# A nanobody against a PilZ protein

The target is a putative type IV pilus assembly PilZ protein from Megalodesulfovibrio gigas, possibly a single domain of it. The binding site spans the face of a helix, adjoining strands and several loops. The binder is a 115-residue nanobody with three binding loops, CDR1, CDR2 and CDR3, numbered sequentially rather than by an antibody scheme. Every structure here, and every gain, loss or tie, is a computed estimate rather than a measurement.

Target sequence: MTAWCRLLEHAEAPLRLQEAWAVGGPERTALEVLEKVRLPEGMAAFLLHLDAKLDAMLGFLLAEKLAKEFPYTMRVVELSGNGIRTQTMAPLQPGALLEVALLLHHAPVRVAGAVARVLRADTEPPPSGEAPAFALEFAHIREPDFEAIMQFVFHEERKRLRERLRSR

Starting binder: QVQLVESGGALVQPGGSLRLSCAASGFTISLGEMRWYRQAPGKEREWVAGMASRGGFTSYEDSVKGRFTISRDDARNTVYLQMNSLKPEDTAVYYCNVLFVGDYWGQGTQVTVSS

Structure prediction before any mutation:
Amino acid sequence: MTAWCRLLEHAEAPLRLQEAWAVGGPERTALEVLEKVRLPEGMAAFLLHLDAKLDAMLGFLLAEKLAKEFPYTMRVVELSGNGIRTQTMAPLQPGALLEVALLLHHAPVRVAGAVARVLRADTEPPPSGEAPAFALEFAHIREPDFEAIMQFVFHEERKRLRERLRSR
Amino acid sequence: QVQLVESGGALVQPGGSLRLSCAASGFTISLGEMRWYRQAPGKEREWVAGMASRGGFTSYEDSVKGRFTISRDDARNTVYLQMNSLKPEDTAVYYCNVLFVGDYWGQGTQVTVSS
Repeated sequence: MTAWCRLLEHAEAPLRLQEAWAVGGPERTALEVLEKVRLPEGMAAFLLHLDAKLDAMLGFLLAEKLAKEFPYTMRVVELSGNGIRTQTMAPLQPGALLEVALLLHHAPVRVAGAVARVLRADTEPPPSGEAPAFALEFAHIREPDFEAIMQFVFHEERKRLRERLRSR
Repeated sequence: QVQLVESGGALVQPGGSLRLSCAASGFTISLGEMRWYRQAPGKEREWVAGMASRGGFTSYEDSVKGRFTISRDDARNTVYLQMNSLKPEDTAVYYCNVLFVGDYWGQGTQVTVSS
């Protein structure tokens, strides 16, 4: 999972993430909407394909906008309600405050925002063959963003459980 | 569509030098974090070097520090790995990786260090 961050000068710095497009996914999938509207099969298939292309394009356009506003890209290795573990080449300092944009899903796009603090107790040295990693603790997170993160975490946990049960 | 193409892998003698290139298309490399990985026969893929999306910050795996240098050319949308003082232990397939919307990988380029 990809995230972007920027350094905050202080705890009261204005945040850049906005709520309306940055939280959650669509309430309904295109498939769910089309099931309620009786369309010819060929037209429904075309509309689903077009919707998927638009979602992919919007996902990339948003990612470019976020990368311009949030200059540091991070790979999220672990995600919980309390924070994240990330890999990045950015020179994060222990105690630094960050505004973080988490890409929970790219098509359709879902972004969650949080303020996080770089923890002092990072692993040192990193495990051999792994990129430098940092632990970030959420210092402030708006309720809609927290709900989106928790829904994602629970979904991923249930998905992993189903996969293990199927393989057994 | 994000694509990465590595080039520059060769057979070199110990103590030699080599520069790898990774040409990117489908995104602007200054928006993503660029990384080099390598995989020796029978071993797991390991991280070698990386460059932050902004600020020119770099980091290296301990065994290559001082010998390898990551750099990029924004005009050519290309990242490089300059490898100096090569050792037989550096023999591997080298992979370019970018983190932007997701993880994207090239097909790899073979580097062989042998006398």

Each design makes one substitution in the running best and is compared with it. The starting binder holds that place at the outset.

## CDR3 and the helical face

The binder's Phe100 lies against the target's helix at Phe60, Ala63 and Glu64, and its backbone hydrogen bonds to the target's Thr2. What does Phe100 to Tyr do?

Result: The design ranks about level, and Phe100 stays. Tyrosine only grazes the target's Thr2, Trp4, Glu64, Ala67 and Thr73. The contacts do not explain why this looser fit costs so little.

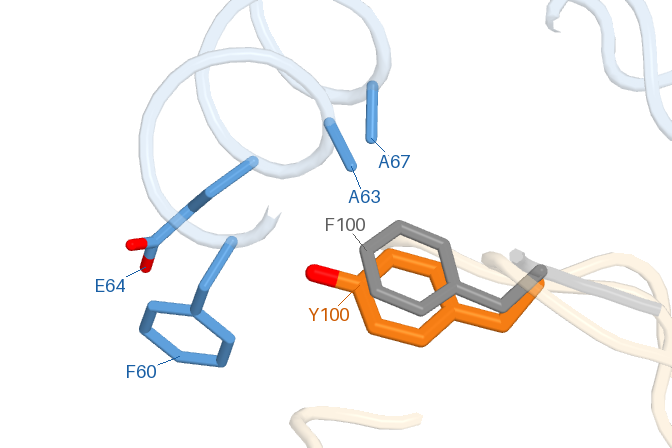
Phe100 to Tyr beside the target's Phe60, Ala63, Glu64 and Ala67, with the old side chain gray, the new one orange and target residues blue. Dashes in these pictures mark polar contacts in a single prediction; only those that persist from model to model count as bonds in the text.

Further along CDR3, the binder's Tyr104 has no lasting contact with the target. How does Tyr104 to Glu fare?

Result: The modelled interaction is essentially unchanged, and the running best stands. Glutamate finds no regular partner either, so its charge probably lies too far out to matter.

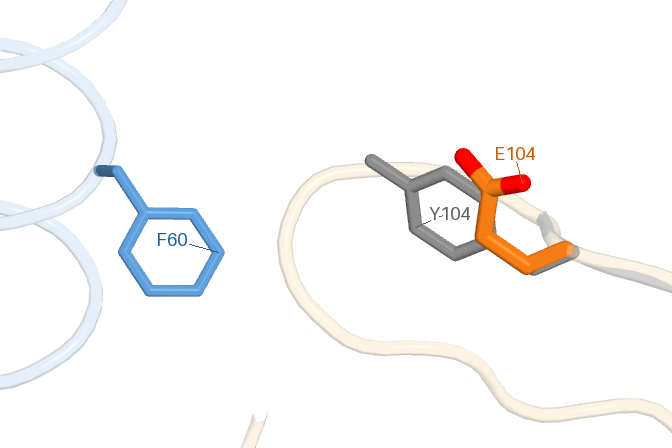
Tyr104 to Glu, shown with the target's Phe60.

## The strands and the loop around Met89

In CDR1, the binder's Gly32 just brushes the target's Thr73. What follows from Gly32 to Thr?

Result: The ranking hardly moves, so glycine stays. Threonine makes no persistent contact with the target. The position seems to have room for a small branched side chain but no use for it.

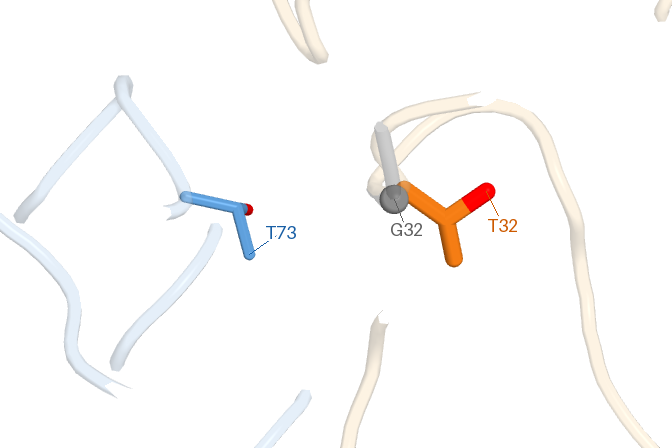
Gly32 to Thr near the target's Thr73.

The binder's Glu33 rests against the target's Thr88 and Met89, hydrogen bonding to Thr88 and to the Met89 backbone. What about Glu33 to Leu?

Result: This is predicted to destabilize the complex greatly, and it is discarded. No reliable binding arrangement emerges. Leucine is similar in size but its side chain cannot accept hydrogen bonds, which suggests that the loop's polar groups need the carboxylate.

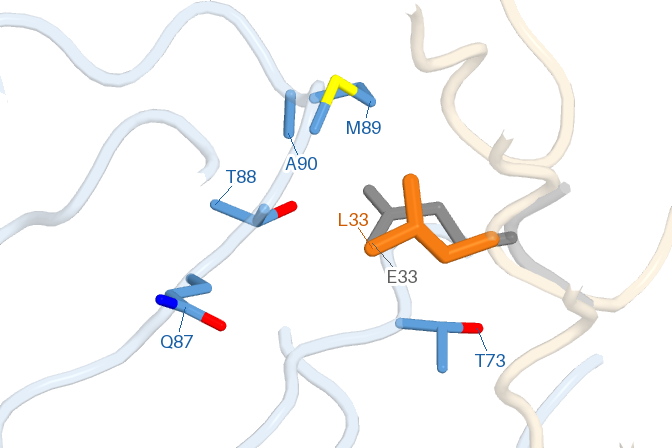
Glu33 to Leu, laid onto the earlier design's pose, with the target's Gln87, Thr88, Met89 and Ala90.

In CDR2, the methyl group of the binder's Ala52 meets the target's Met89. What happens with Ala52 to Ile?

Result: The design ranks far lower, and alanine is kept. The binder can no longer be placed on the target with confidence. Isoleucine suits methionine chemically, so the likely problem is a lack of space.

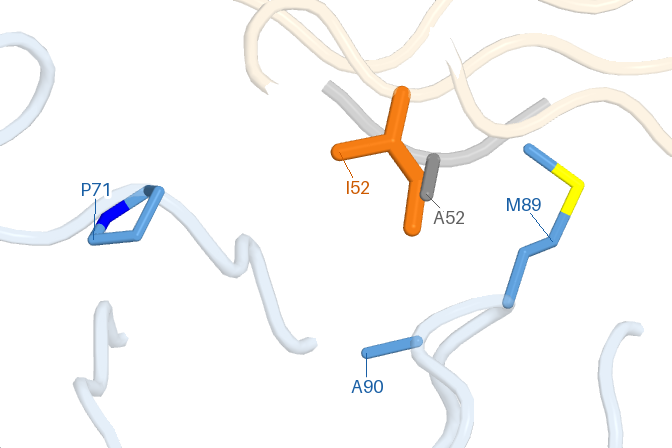
Ala52 to Ile among the target's Pro71, Met89 and Ala90.

The binder's Arg35 hydrogen bonds to the backbone of the target's Gln87 and lies against the target's Arg75, bringing two positive charges together. Where does Arg35 to Val lead?

Result: The predicted stability is much the same, and Arg35 remains. The binder docks differently, however, with valine touching the target's Phe154, outside the original site. Because the whole arrangement changes, the tie cannot tell us what the charge repulsion costs.

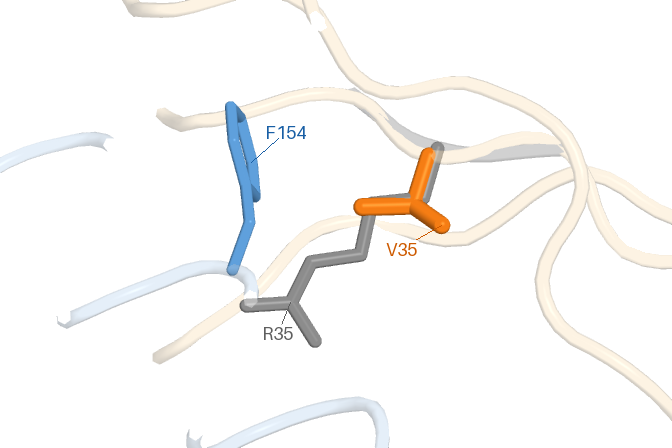
Arg35 to Val by the target's Phe154, with the earlier binder laid onto the variant's pose.

The ring of the binder's Phe57, in CDR2, sits against the target's Tyr72 and Pro91. What is the effect of Phe57 to Val?

Result: The modelled interaction gets weaker, so the substitution is dropped. Valine still reaches Pro91 but loses Tyr72. It is probably too short to cover both.

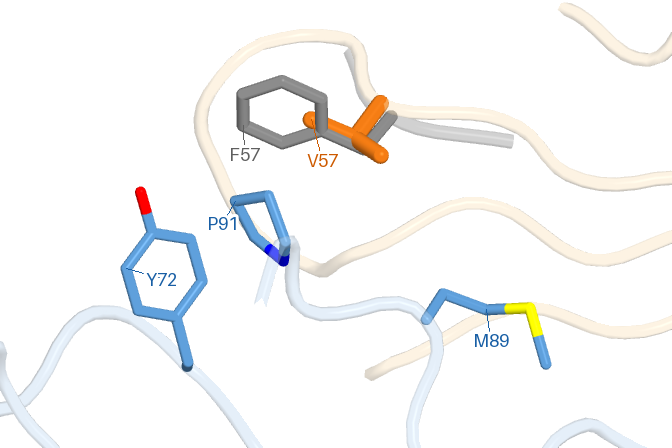
Phe57 to Val with the target's Tyr72, Met89 and Pro91.

## CDR3 beside Thr2 and Trp4

The binder's Val101 touches the target's Phe60 and His106, while its backbone hydrogen bonds to the target's Thr2. What comes of Val101 to Ala?

Result: This is predicted to stabilize the complex, and the design becomes the running best. Alanine settles against the target's Trp4. The backbone hydrogen bond to Thr2 now comes from the binder's Gly102 instead of positions 100 and 101. The smaller side chain may let CDR3 seat itself more comfortably along the strand.

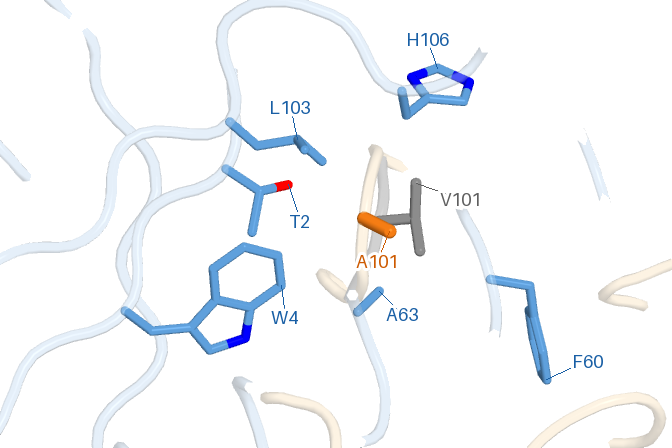
Val101 to Ala among the target's Thr2, Trp4, Phe60 and His106.

## CDR2 near Tyr72 and Met89

With Ala101 in place, the binder's Phe57 still contacts the target's Tyr72 and Pro91. How does Phe57 to Tyr compare?

Result: There is no clear change in rank, and phenylalanine stays. Tyrosine keeps both contacts, suggesting that the ring does the work and the hydroxyl is simply tolerated.

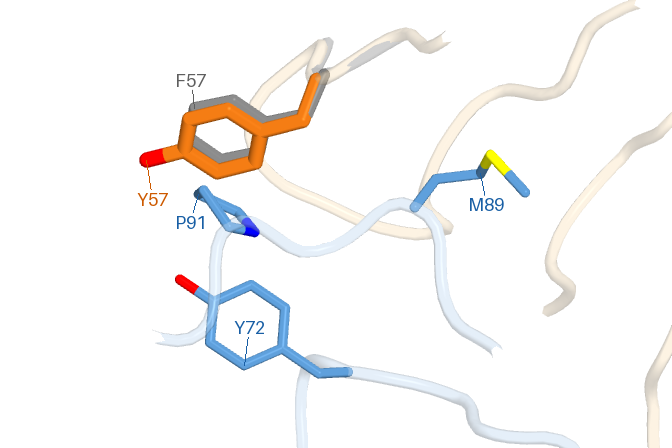
Phe57 to Tyr with the target's Tyr72, Met89 and Pro91.

At that same contact with the target's Tyr72 and Pro91, what does the binder's Phe57 to Leu do?

Result: The modelled interaction gets much weaker, and leucine is not adopted. Its placement on the target is too uncertain to read contacts from. Taken together, the variants suggest a need for a flat aromatic ring, which packs well against tyrosine and proline. The contacts leave open why leucine costs more than valine did in the starting binder.

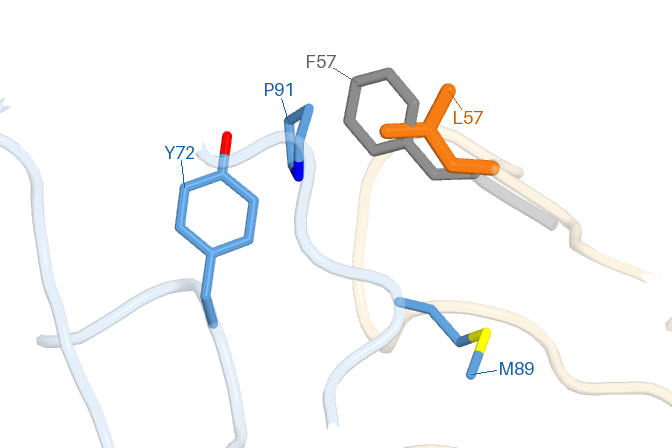
Phe57 to Leu with the target's Tyr72, Met89 and Pro91.

The binder's Gly50 makes only glancing contact with the target's Met89. What happens with Gly50 to Ile?

Result: A large destabilization is predicted, so glycine is retained. No dependable model of the complex results. As at position 52, isoleucine probably crowds the space Met89 occupies, though it may also strain the binder's own structure.

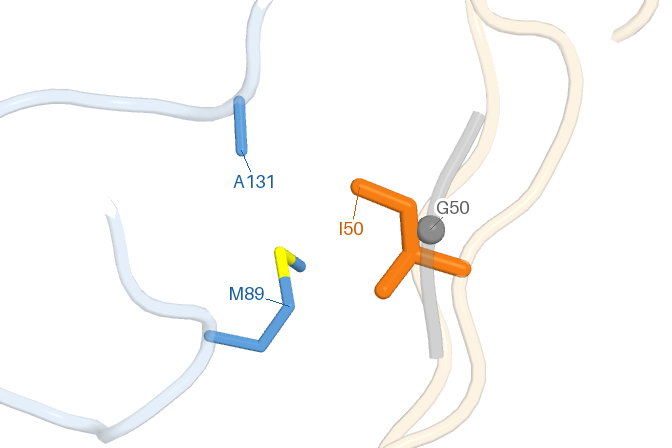
Gly50 to Ile near the target's Met89 and Ala131.

## The helix at Phe60

In the running best, the binder's CDR1 residue Phe27 leans on the target's Phe60. How does Phe27 to Leu turn out?

Result: The two designs rank about equally, and Phe27 stays. Leucine has no consistent contact with the target, so the meeting of the two rings appears to contribute little.

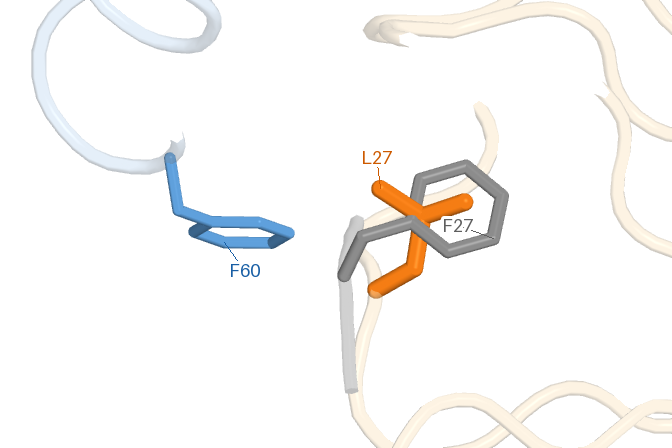
Phe27 to Leu beside the target's Phe60.

The binder's Phe100 now covers the target's Phe60, Ala63, Glu64 and Ala67. What follows from Phe100 to Trp?

Result: The design ranks lower and is set aside. Tryptophan keeps the first three contacts but loses Ala67, and the binder's Gly102 loses its hydrogen bond to the target's Thr2. Tyrosine was tolerated in the starting binder, but the bulkier double ring may push CDR3 out of position.

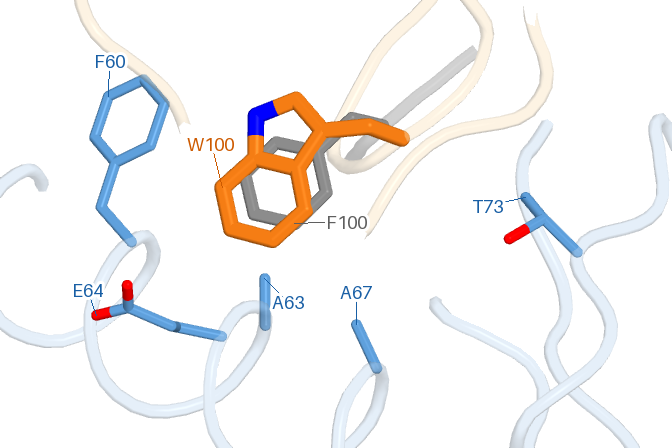
Phe100 to Trp against the target's Phe60, Ala63, Glu64 and Ala67.

## Around Pro71, Arg75 and Pro132

The binder's Ser53, in CDR2, hydrogen bonds to the backbone of the target's Pro71. What is the effect of Ser53 to Ile?

Result: The rank falls sharply, and serine is kept. The prediction does not settle on a trustworthy binding position. Isoleucine both removes the hydroxyl and adds bulk near the target's backbone, and either could be responsible.

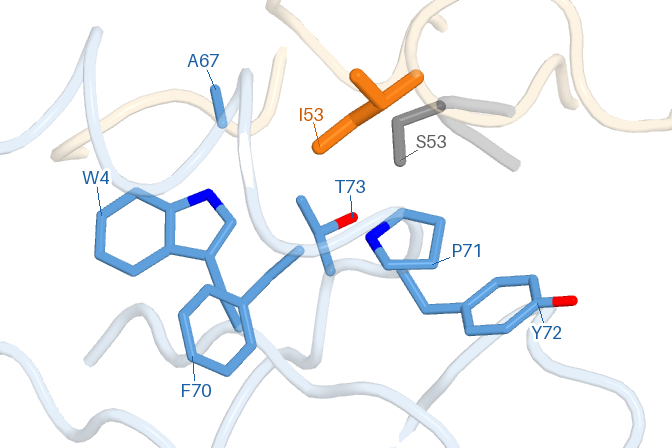
Ser53 to Ile near the target's Ala67, Pro71, Tyr72 and Thr73.

In CDR3, the binder's Asp103 forms a salt bridge with the target's Arg75. What does Asp103 to Glu do?

Result: The modelled interaction gets stronger, and this design takes over as the running best. Glutamate makes the same salt bridge, so no new partner explains the gain. Its extra methylene may let the charges meet with better geometry.

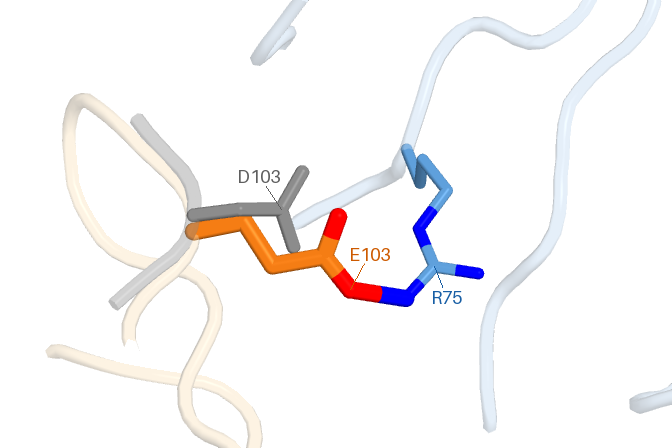
Asp103 to Glu with the target's Arg75.

The binder's Ser59, in CDR2, lightly touches the target's Met89 and Pro132. How does Ser59 to Ile fare?

Result: It is predicted to destabilize the complex, and serine remains. Isoleucine sits more fully against both residues, and the binder's Ser53 gains a hydrogen bond to the backbone of the target's Thr73. However, the binder's Glu61 loses its hydrogen bond to the target's Ser128. The added bulk may disturb that loop enough to outweigh the new contacts.

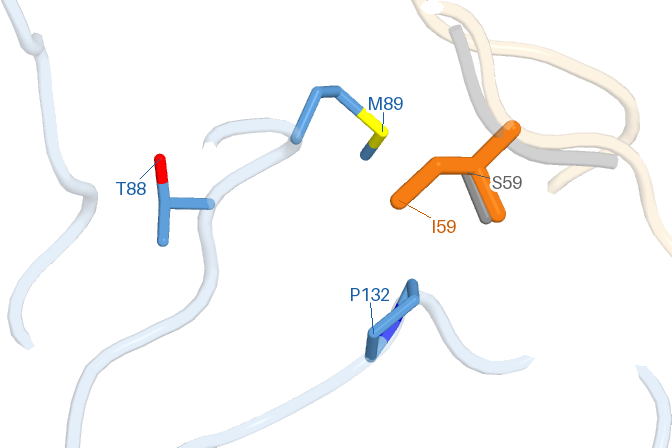
Ser59 to Ile among the target's Thr88, Met89 and Pro132.

## The complex as a whole

The best design overall carries Val101 to Ala and Asp103 to Glu, both in CDR3. It ranks higher than the starting binder, and its interface is predicted with confidence.

Final binder: QVQLVESGGALVQPGGSLRLSCAASGFTISLGEMRWYRQAPGKEREWVAGMASRGGFTSYEDSVKGRFTISRDDARNTVYLQMNSLKPEDTAVYYCNVLFAGEYWGQGTQVTVSS

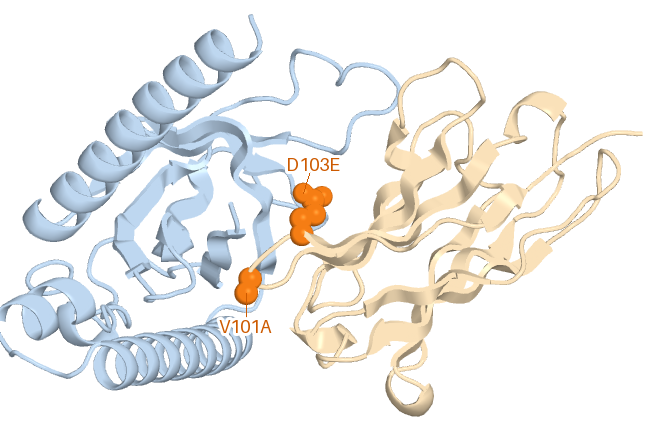
The whole final complex, with the target pale blue, the binder pale orange and the side chains that differ from the start as orange spheres.

## What this target wants from a binder

Around the target's Thr88 and Met89, the predictions favor a hydrogen-bonding glutamate at binder position 33 and small residues at 50, 52 and 59. Near the target's Pro71 and Tyr72, they favor serine at binder position 53 and an aromatic ring, phenylalanine or tyrosine, at 57.

In CDR3, they favor phenylalanine at 100 against the target's helix, alanine at 101 against the target's Trp4, and glutamate at 103 to pair with the target's Arg75. The binder's Trp47, Arg54 and Leu99 also make broad contact, but their preferences are untested. The changes tried at binder positions 27, 32 and 104 make little predicted difference, while valine at 35 alters the docking without a gain.

The predictions argue against leucine at binder position 33, isoleucine at 50, 52, 53 or 59, valine or leucine at 57, and tryptophan at 100. On this surface they favor a close fit with polar contacts intact over added hydrophobic bulk.